The target is the aspartate carbamoyltransferase regulatory chain from Cuniculiplasma.

Target sequence: MSEEKVLKINKISDGIVIDHINPGAALEVLSVLKINGRDKLTVSVLMNVPSKKDGTKDIVKVENRKLAKKELDLISIVSPNATINVIEKFEIKEKFSVRIPREVRSIIKCSNQNCVTNSKEPVESSFKIEIEKNSEKFRCHYCERTMDIKEVRESLMK

Starting nanobody, numbered sequentially along the chain: QVQLVESGGGLVQAGGSLRLSCAASGLLIEYYSMGWFRQAPGKEREFVAAIGMDGNTDYADSVKGRFTISRDNSKNTQYLQMNSLKPEDTAVYYCAATRSDLLSDIDVYDYWGQGTQVTVSS

Computed backbone of the complex, before any changes:
């Protein structure tokens, strides 16, 4: 990256930079992280910036924030090619790509209204993620209803 | 460069205890699932215990109730407390790290330590 490009993005002392977000998906990433401007976090969003890999990309930078496992899973569903950069003391301490997990709990609402996980009972949702012909399939543990990634993303935005 | 360095191994009598440590550098363990595997002479490396990024744990049946895995993210170190040791626990113990949630699957572990010898005498 050129010196001019680095100077356009303010360095953070501590926090997370989510890079290589699919163009147009930055707001979905903020939504699943519950970042809406009222939490007093410093957030920078870059949309449709150049990417050597994909033509364009979005970038989200959040100061003084860590990511939990459930949040990494949510990011992987919304933008499966995203890269997480963990910043401490102005240095990248860890850099890794998100990965769609083999199983998720509590983050996806089952599309079957009659599923036990959609009742008053305190049963958390559980889905196994299977890849068939380069397509993700989310299968509910309890009722076996399947959802594709578009259905899951739409559900997460509600 | 990722390094996982085990320590705390040694010779102990049956019924005794040991605590293994695995100090990590080049990665932050709080973003990984961390595991312990062991290999006795002439045998395949086998799963012992693991702790996931969210704190969930898994143990091989042969060590359940005797071994406890834990982590201290501030020290970037994971631990294996081994109690009620038996001669069959004699092995080289390896620390390992993965981004996968398949805690007991040896094939998903990307980073490995060099191992520490544990010898349990009868």
């Amino acid at each position: 990256m050129s010196e001019e490009k680095v100077l356009k993005i303010n360095k953070i002392s501590d926090g997370i930079v989510i890079d290589h977000i699919n163009p147009g998906a930055a707001l979905e990433v903020l939504s699943v992280l519950k970042i809406n401007g009222r939490d007093k976090l410093t957030v920078s969003v870059l949309m449709n910036v150049p990417s050597k890999k994909d033509g364009t990309k979005d970038i989200v930078k959040v100061e003084n924030r860590k990511l939990a496992k459930k949040e990494l899973d949510l990011i992987s569903i919304v933008s499966p090619n995203a890269t997480i950069n963990v910043i401490e003391k102005f240095e990248i301490k860890e850099k890794f790509s998100v990965r769609i997990p083999r199983e998720v709990r509590s983050i996806i609402k089952c599309s079957n209204q009659n599923c036990v996980t959609n009742s008053k009972e305190p049963v958390e949702s559980s889905f196994k993620i299977e890849i068939e012909k380069n397509s993700e399939k989310f299968r509910c543990h309890y009722c076996e209803r399947t959802m594709d990634i578009k259905e899951v993303r739409e559900s997460l935005m509600k | 460069q990722v390094q996982l360095v085990e320590s705390g191994g040694g010779l102990v009598q049956a019924g005794g205890s040991l605590r293994l440590s695995c100090a990590a550098s080049g990665l932050l363990i709080e973003y990984y699932s961390m595991g312990w595997f062991r290999q006795a002479p002439g045998k395949e490396r086998e799963f012992v215990a693991a702790i996931g990024m969210d704190g969930n744990t898994d143990y091989a049946d042969s060590v359940k109730g005797r071994f406890t895995i834990s982590r201290d993210n501030s020290k970037n170190t994971q631990y294996l407390q081994m109690n009620s040791l038996k001669p069959e626990d004699t092995a080289v113990y390896y620390c390992a790290a993965t981004r996968s949630d398949l805690l007991s699957d040896i094939d998903v572990y990307d980073y490995w330590g060099q191992g520490t010898q544990v010898t349990v005498s009868s």

All structures and outcomes here are computed predictions rather than measurements, and real binding may differ.

With L27→T + D54→E + S100→D + D107→S, predicted engagement of the target intensified. In the binder's CDR1, L27 had only grazed target E94, whereas threonine hydrogen-bonded to it. The longer E54 in CDR2 rested against target K69, and D100 in CDR3 formed a salt bridge with target R102. Position 107 made no steady contact either way. Better polar pairing probably helped, though no single substitution could be credited. This became the working design.

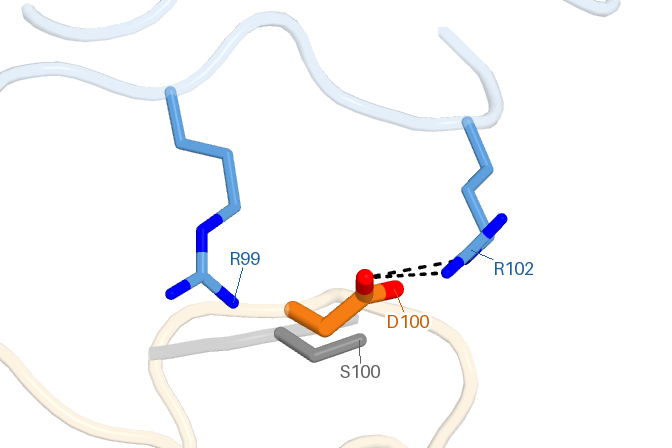
S100→D near target R99 and R102, with the old side chain in gray, the new one in orange and target residues in blue. The close-ups each come from a single predicted structure, whose polar contacts are dashed; some don't hold up in repeat predictions, and the text doesn't count them.

Against the working design, T27→L + L28→P was predicted to give a far poorer binder, with no reliable placement on the target. Binder L28 had nestled against target V86, K93 and E94 and made a backbone hydrogen bond to E94. Proline lacks an amide hydrogen and restricts the backbone, making it the likelier culprit, since the starting design had docked with leucine at 27.

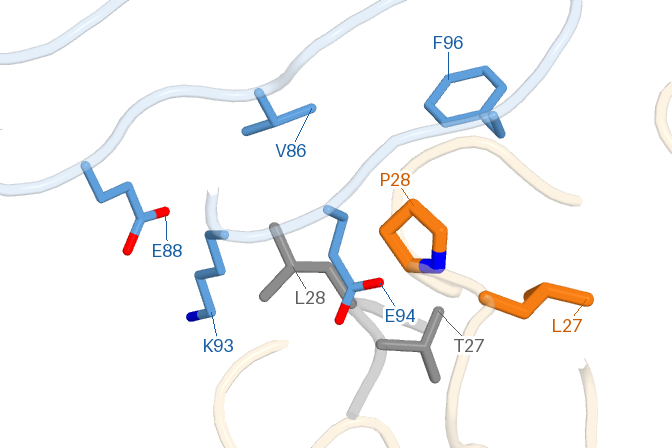
L28→P and T27→L beside target V86, E88, K93, E94 and F96.

After T27→I + Y31→I + Y32→K + D101→V, modelled binding was far worse, and the docking was uncertain. Binder Y31 had covered target V86 and F96, while T27 and Y32 had hydrogen-bonded to target E94. Removing an aromatic ring from that hydrophobic patch along with both hydrogen-bonding hydroxyls may have undermined CDR1.

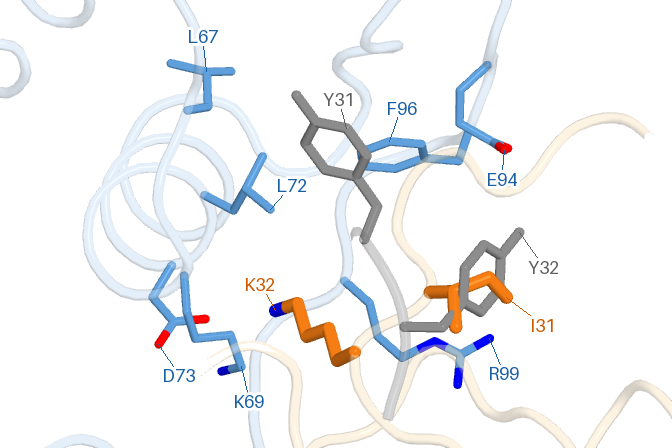
Y31→I and Y32→K laid onto the earlier pose, near target L72, E94 and F96.

Predicted engagement by the Y31→R + L102→V variant waned sharply, leaving no dependable complex. Arginine would put a charge where tyrosine had met target V86 and F96, plausibly a poor match. Valine also shortened the side chain that had leaned on target R102.

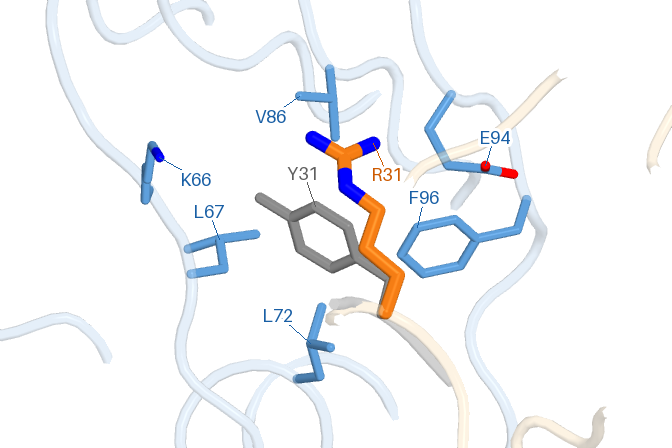
Y31→R laid onto the earlier pose, near target L67, V86 and F96.

L28→G + L102→H was expected to make a better binder. Glycine gave up leucine's packing but formed a backbone-to-backbone hydrogen bond with target K93. Nearby, binder E30 gained a backbone hydrogen bond to target E94 and Y31 bonded to the backbone of target L67, although T27 lost its bond to E94. Glycine may have let CDR1 settle differently. Histidine, meanwhile, kept the packing against target R102 and added a hydrogen bond. Both substitutions were carried forward.

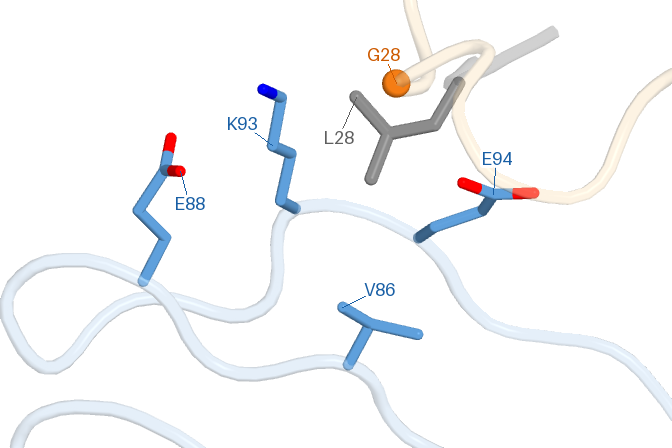
L28→G beside target V86, E88, K93 and E94.

Computed binding after T27→S + G28→S + Y31→N + Y32→I was far below that of the new working design, and no convincing pose emerged. Binder Y31 had by now been contacting target L67, L72, V86, E94 and F96. A small, polar asparagine probably could not fill that space, although the neighboring substitutions may also have reshaped the loop.

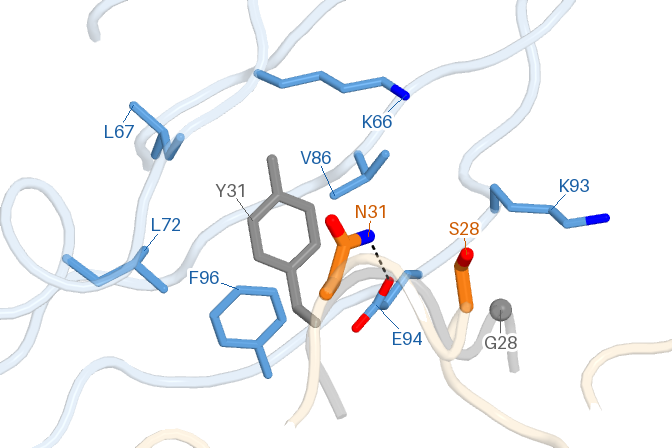
Y31→N and G28→S near target L67, V86, K93 and F96.

With Y31→R + Y32→N + M53→Q + H102→D, predicted engagement fell steeply, and the binder could not be placed with confidence. Besides losing both tyrosines, it exchanged the methionine lying against target K69 and L72 for a more polar residue. Aspartate might have suited target R102, but any benefit was hidden in this combination.

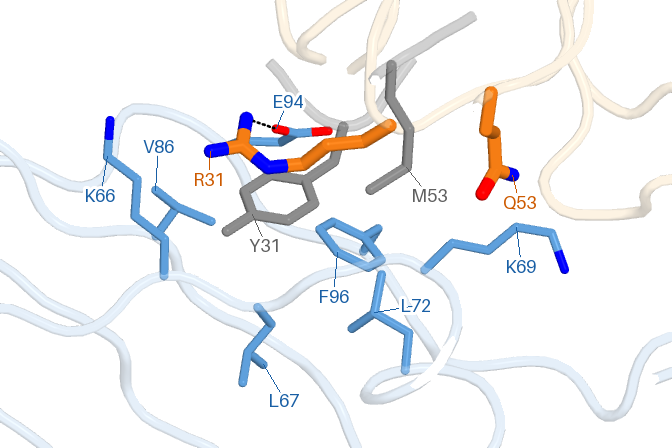
Y31→R and M53→Q near target K69, L72, V86 and F96.

T27→G + Y31→W + E54→D + D105→E was predicted to leave a much poorer binder. Tryptophan touched the same target residues as tyrosine but lost its hydrogen bonds. The shorter D54 no longer reached target K69, and E105 lost the salt bridge that D105 had made with target R102. Binder E30 also parted from target K66. A new bridge from binder D110 to target R99 apparently could not compensate.

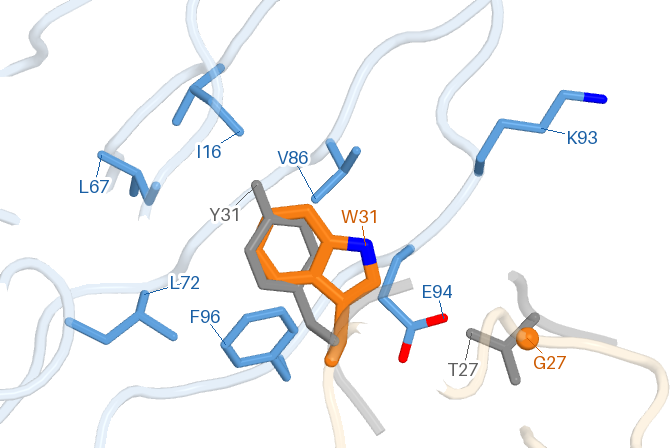
Y31→W and T27→G near target L67, L72, V86, E94 and F96.

Modelled binding after T27→L + G28→I + E54→D + H102→Y was worse than that of the working design. Isoleucine restored leucine-like packing on target V86, K93 and E94, but binder E30 and Y31 lost their backbone hydrogen bonds to E94. Y102 lay against target R102 without histidine's hydrogen bond. D54 again missed target K69, suggesting that this contact needed glutamate's extra methylene.

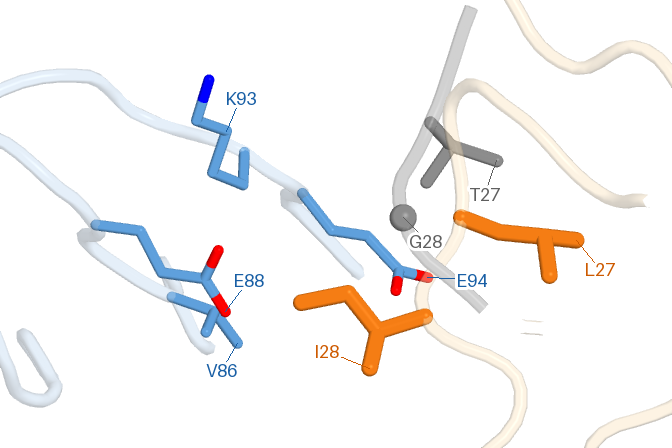
G28→I and T27→L beside target V86, E88, K93 and E94.

For I29→F + E30→Q + D100→N + D105→E, expected engagement weakened greatly, with no trustworthy pose. The two amides removed the charges behind the salt bridges from binder E30 to target K66 and from binder D100 to target R102. That was a plausible cause, though the bulkier F29 or longer E105 could have contributed.

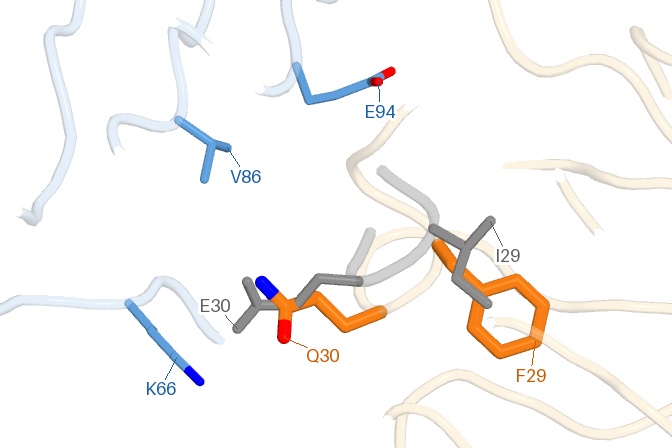
E30→Q and I29→F beside target K66, V86 and E94.

E30→K + D101→S gave a far poorer binder in the prediction, and its position on the target was unresolved. The two acids had paired with target K66 and K69, respectively. Serine could not keep a salt bridge, and lysine at 30 would probably turn attraction into repulsion.

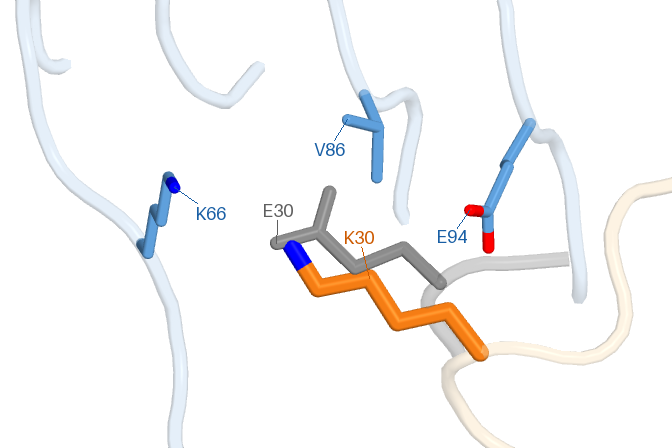
E30→K beside target K66, V86 and E94.

After I29→R + D101→N, computed binding was far worse. Binder R29 found no steady partner, while N101 traded the salt bridge with target K69 for hydrogen bonds to target K69, D73 and the E103 backbone. CDR3 gained other contacts, but binder G28 and E30 lost their links to target K93 and K66. The binder seemed to have shifted at CDR1's expense.

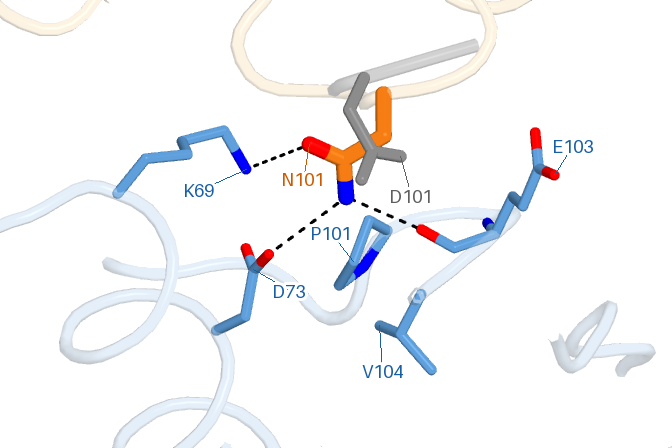
D101→N near target K69, D73 and E103, with the old binder laid onto the new pose.

Predicted engagement by T27→Q + G28→S + Y31→E + R99→N dropped heavily, and no clear binding mode remained. Glutamate would place a negative charge on the hydrophobic patch, close to target E94. Binder R99 had bridged to that same E94 and rested on target F96, both probably beyond asparagine's reach.

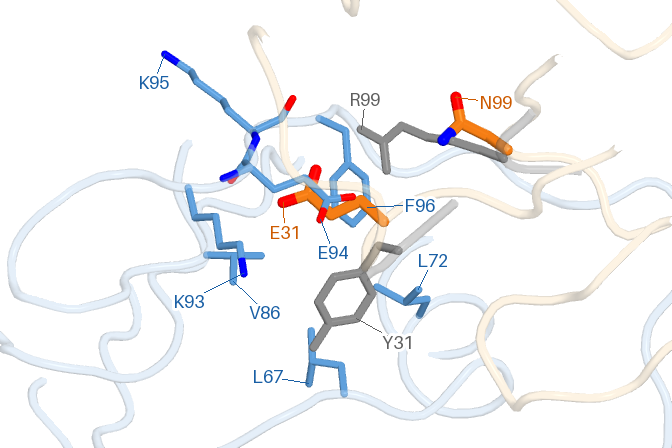
Binder Y31→E and R99→N laid onto the earlier pose, near target V86, E94 and F96.

Against the working design, G28→L + Y32→R was predicted to yield a better binder. Leucine regained its packing against target V86, K93 and E94, and arginine made a salt bridge with E94 where tyrosine had only packed. Binder T27 recovered its hydrogen bond to E94 too. These gains apparently outweighed the lost backbone bonds from binder E30 and Y31, and E30's approach to the like-charged target E88. Since leucine had earlier been removed in an improved variant, its value may depend on its neighbors. This became the working design.

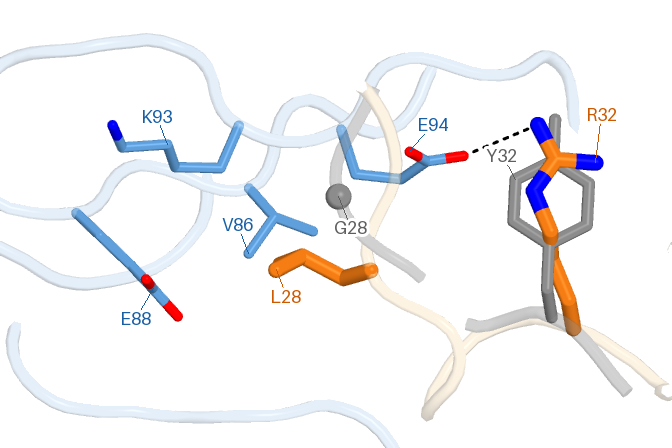
G28→L and Y32→R beside target V86, E88, K93 and E94.

Expected binding after L28→T + Y31→L + M53→Y + D100→G was far worse, without a credible docked structure. Threonine reduced the hydrophobic surface at 28, leucine lacked the hydroxyl for bonding to target L67, and tyrosine added bulk near target K69 and L72. Glycine removed salt bridges to target R99 and R102. Any of these could have mattered.

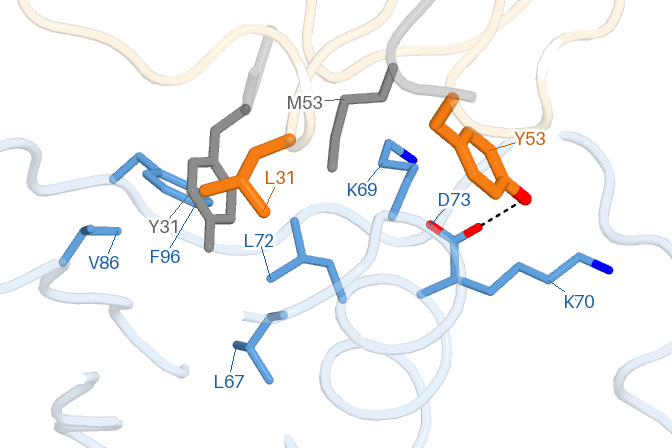
Y31→L and M53→Y near target L67, K69, L72 and F96.

With R99→Y + D101→E, modelled engagement waned. Binder Y99 stayed against target F96 and added a hydrogen bond to target E94. E101 kept the bond to the backbone of target R102 and packed against target P101 and R102, but lost aspartate's salt bridge. That loss may have counted, though the contacts did not clearly explain the decline.

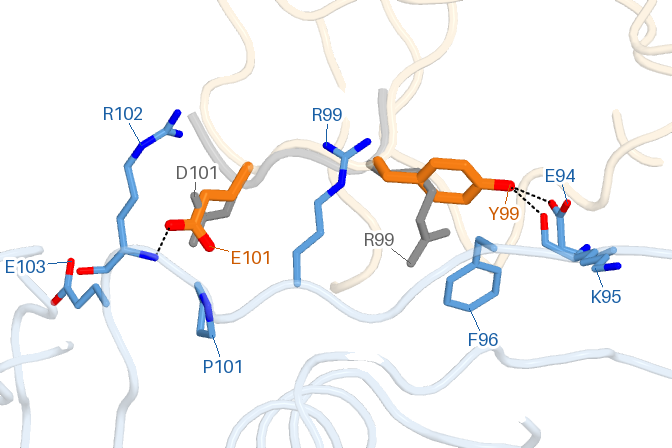
Binder D101→E and R99→Y near target E94, F96, P101 and R102.

Y31→F + D101→S was predicted to leave a far poorer binder, with no well-defined pose. Phenylalanine kept the ring but lacked the hydroxyl for bonding to the backbone of target L67, while serine removed the charge paired with target R102. The two effects could not be separated.

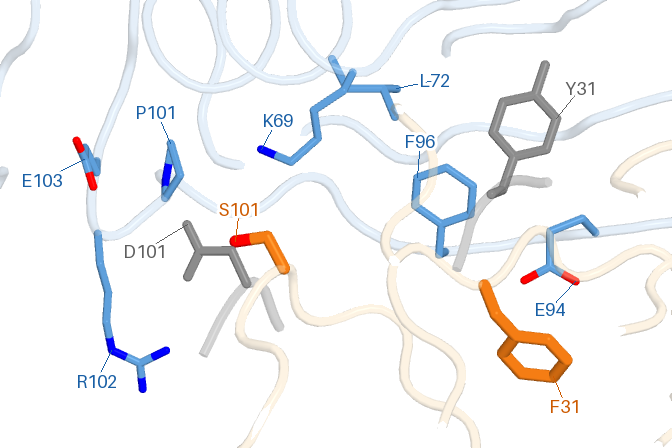
Y31→F and D101→S laid onto the earlier pose, near target L72, F96 and R102.

The best design overall was therefore the one reached with G28→L + Y32→R, predicted to bind far better than the start. Its net substitutions were L27→T + Y32→R + D54→E + S100→D + L102→H + D107→S.

Final sequence: QVQLVESGGGLVQAGGSLRLSCAASGTLIEYRSMGWFRQAPGKEREFVAAIGMEGNTDYADSVKGRFTISRDNSKNTQYLQMNSLKPEDTAVYYCAATRDDHLSDISVYDYWGQGTQVTVSS

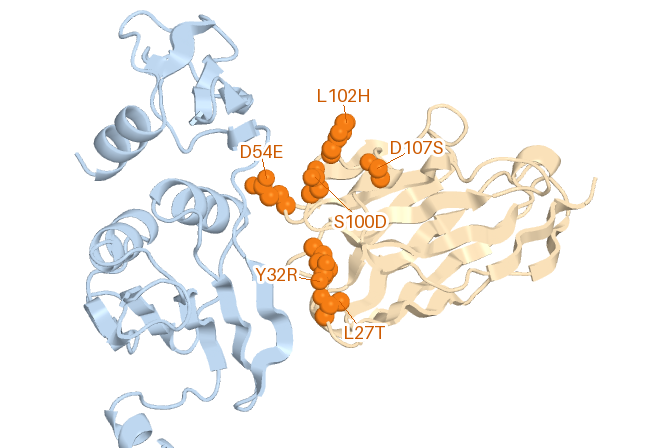
The final complex, with the target in pale blue, the binder in pale orange and side chains that differ from the start as orange spheres.

The predictions favored a binder anchored through CDR1, with tyrosine at 31 covering target L67, V86 and F96 and bonding to the L67 backbone. Around it, they favored T27 and R32 as polar partners for target E94, an acid at 30 for target K66, and either leucine for packing or glycine for backbone contact at 28. In CDR2, M53 supplied a flexible hydrophobic chain for target K69 and L72, and E54 had the length to reach K69. In CDR3, binder R99 lay on target F96, while aspartates at 100 and 101 and histidine at 102 gathered around target R102.

The predictions disfavored variants that replaced binder Y31, even with another aromatic, removed the negative charge at 30, 100 or 101, shortened E54, or put proline at 28. Every variant carried several substitutions, so these preferences remain inferences from combinations.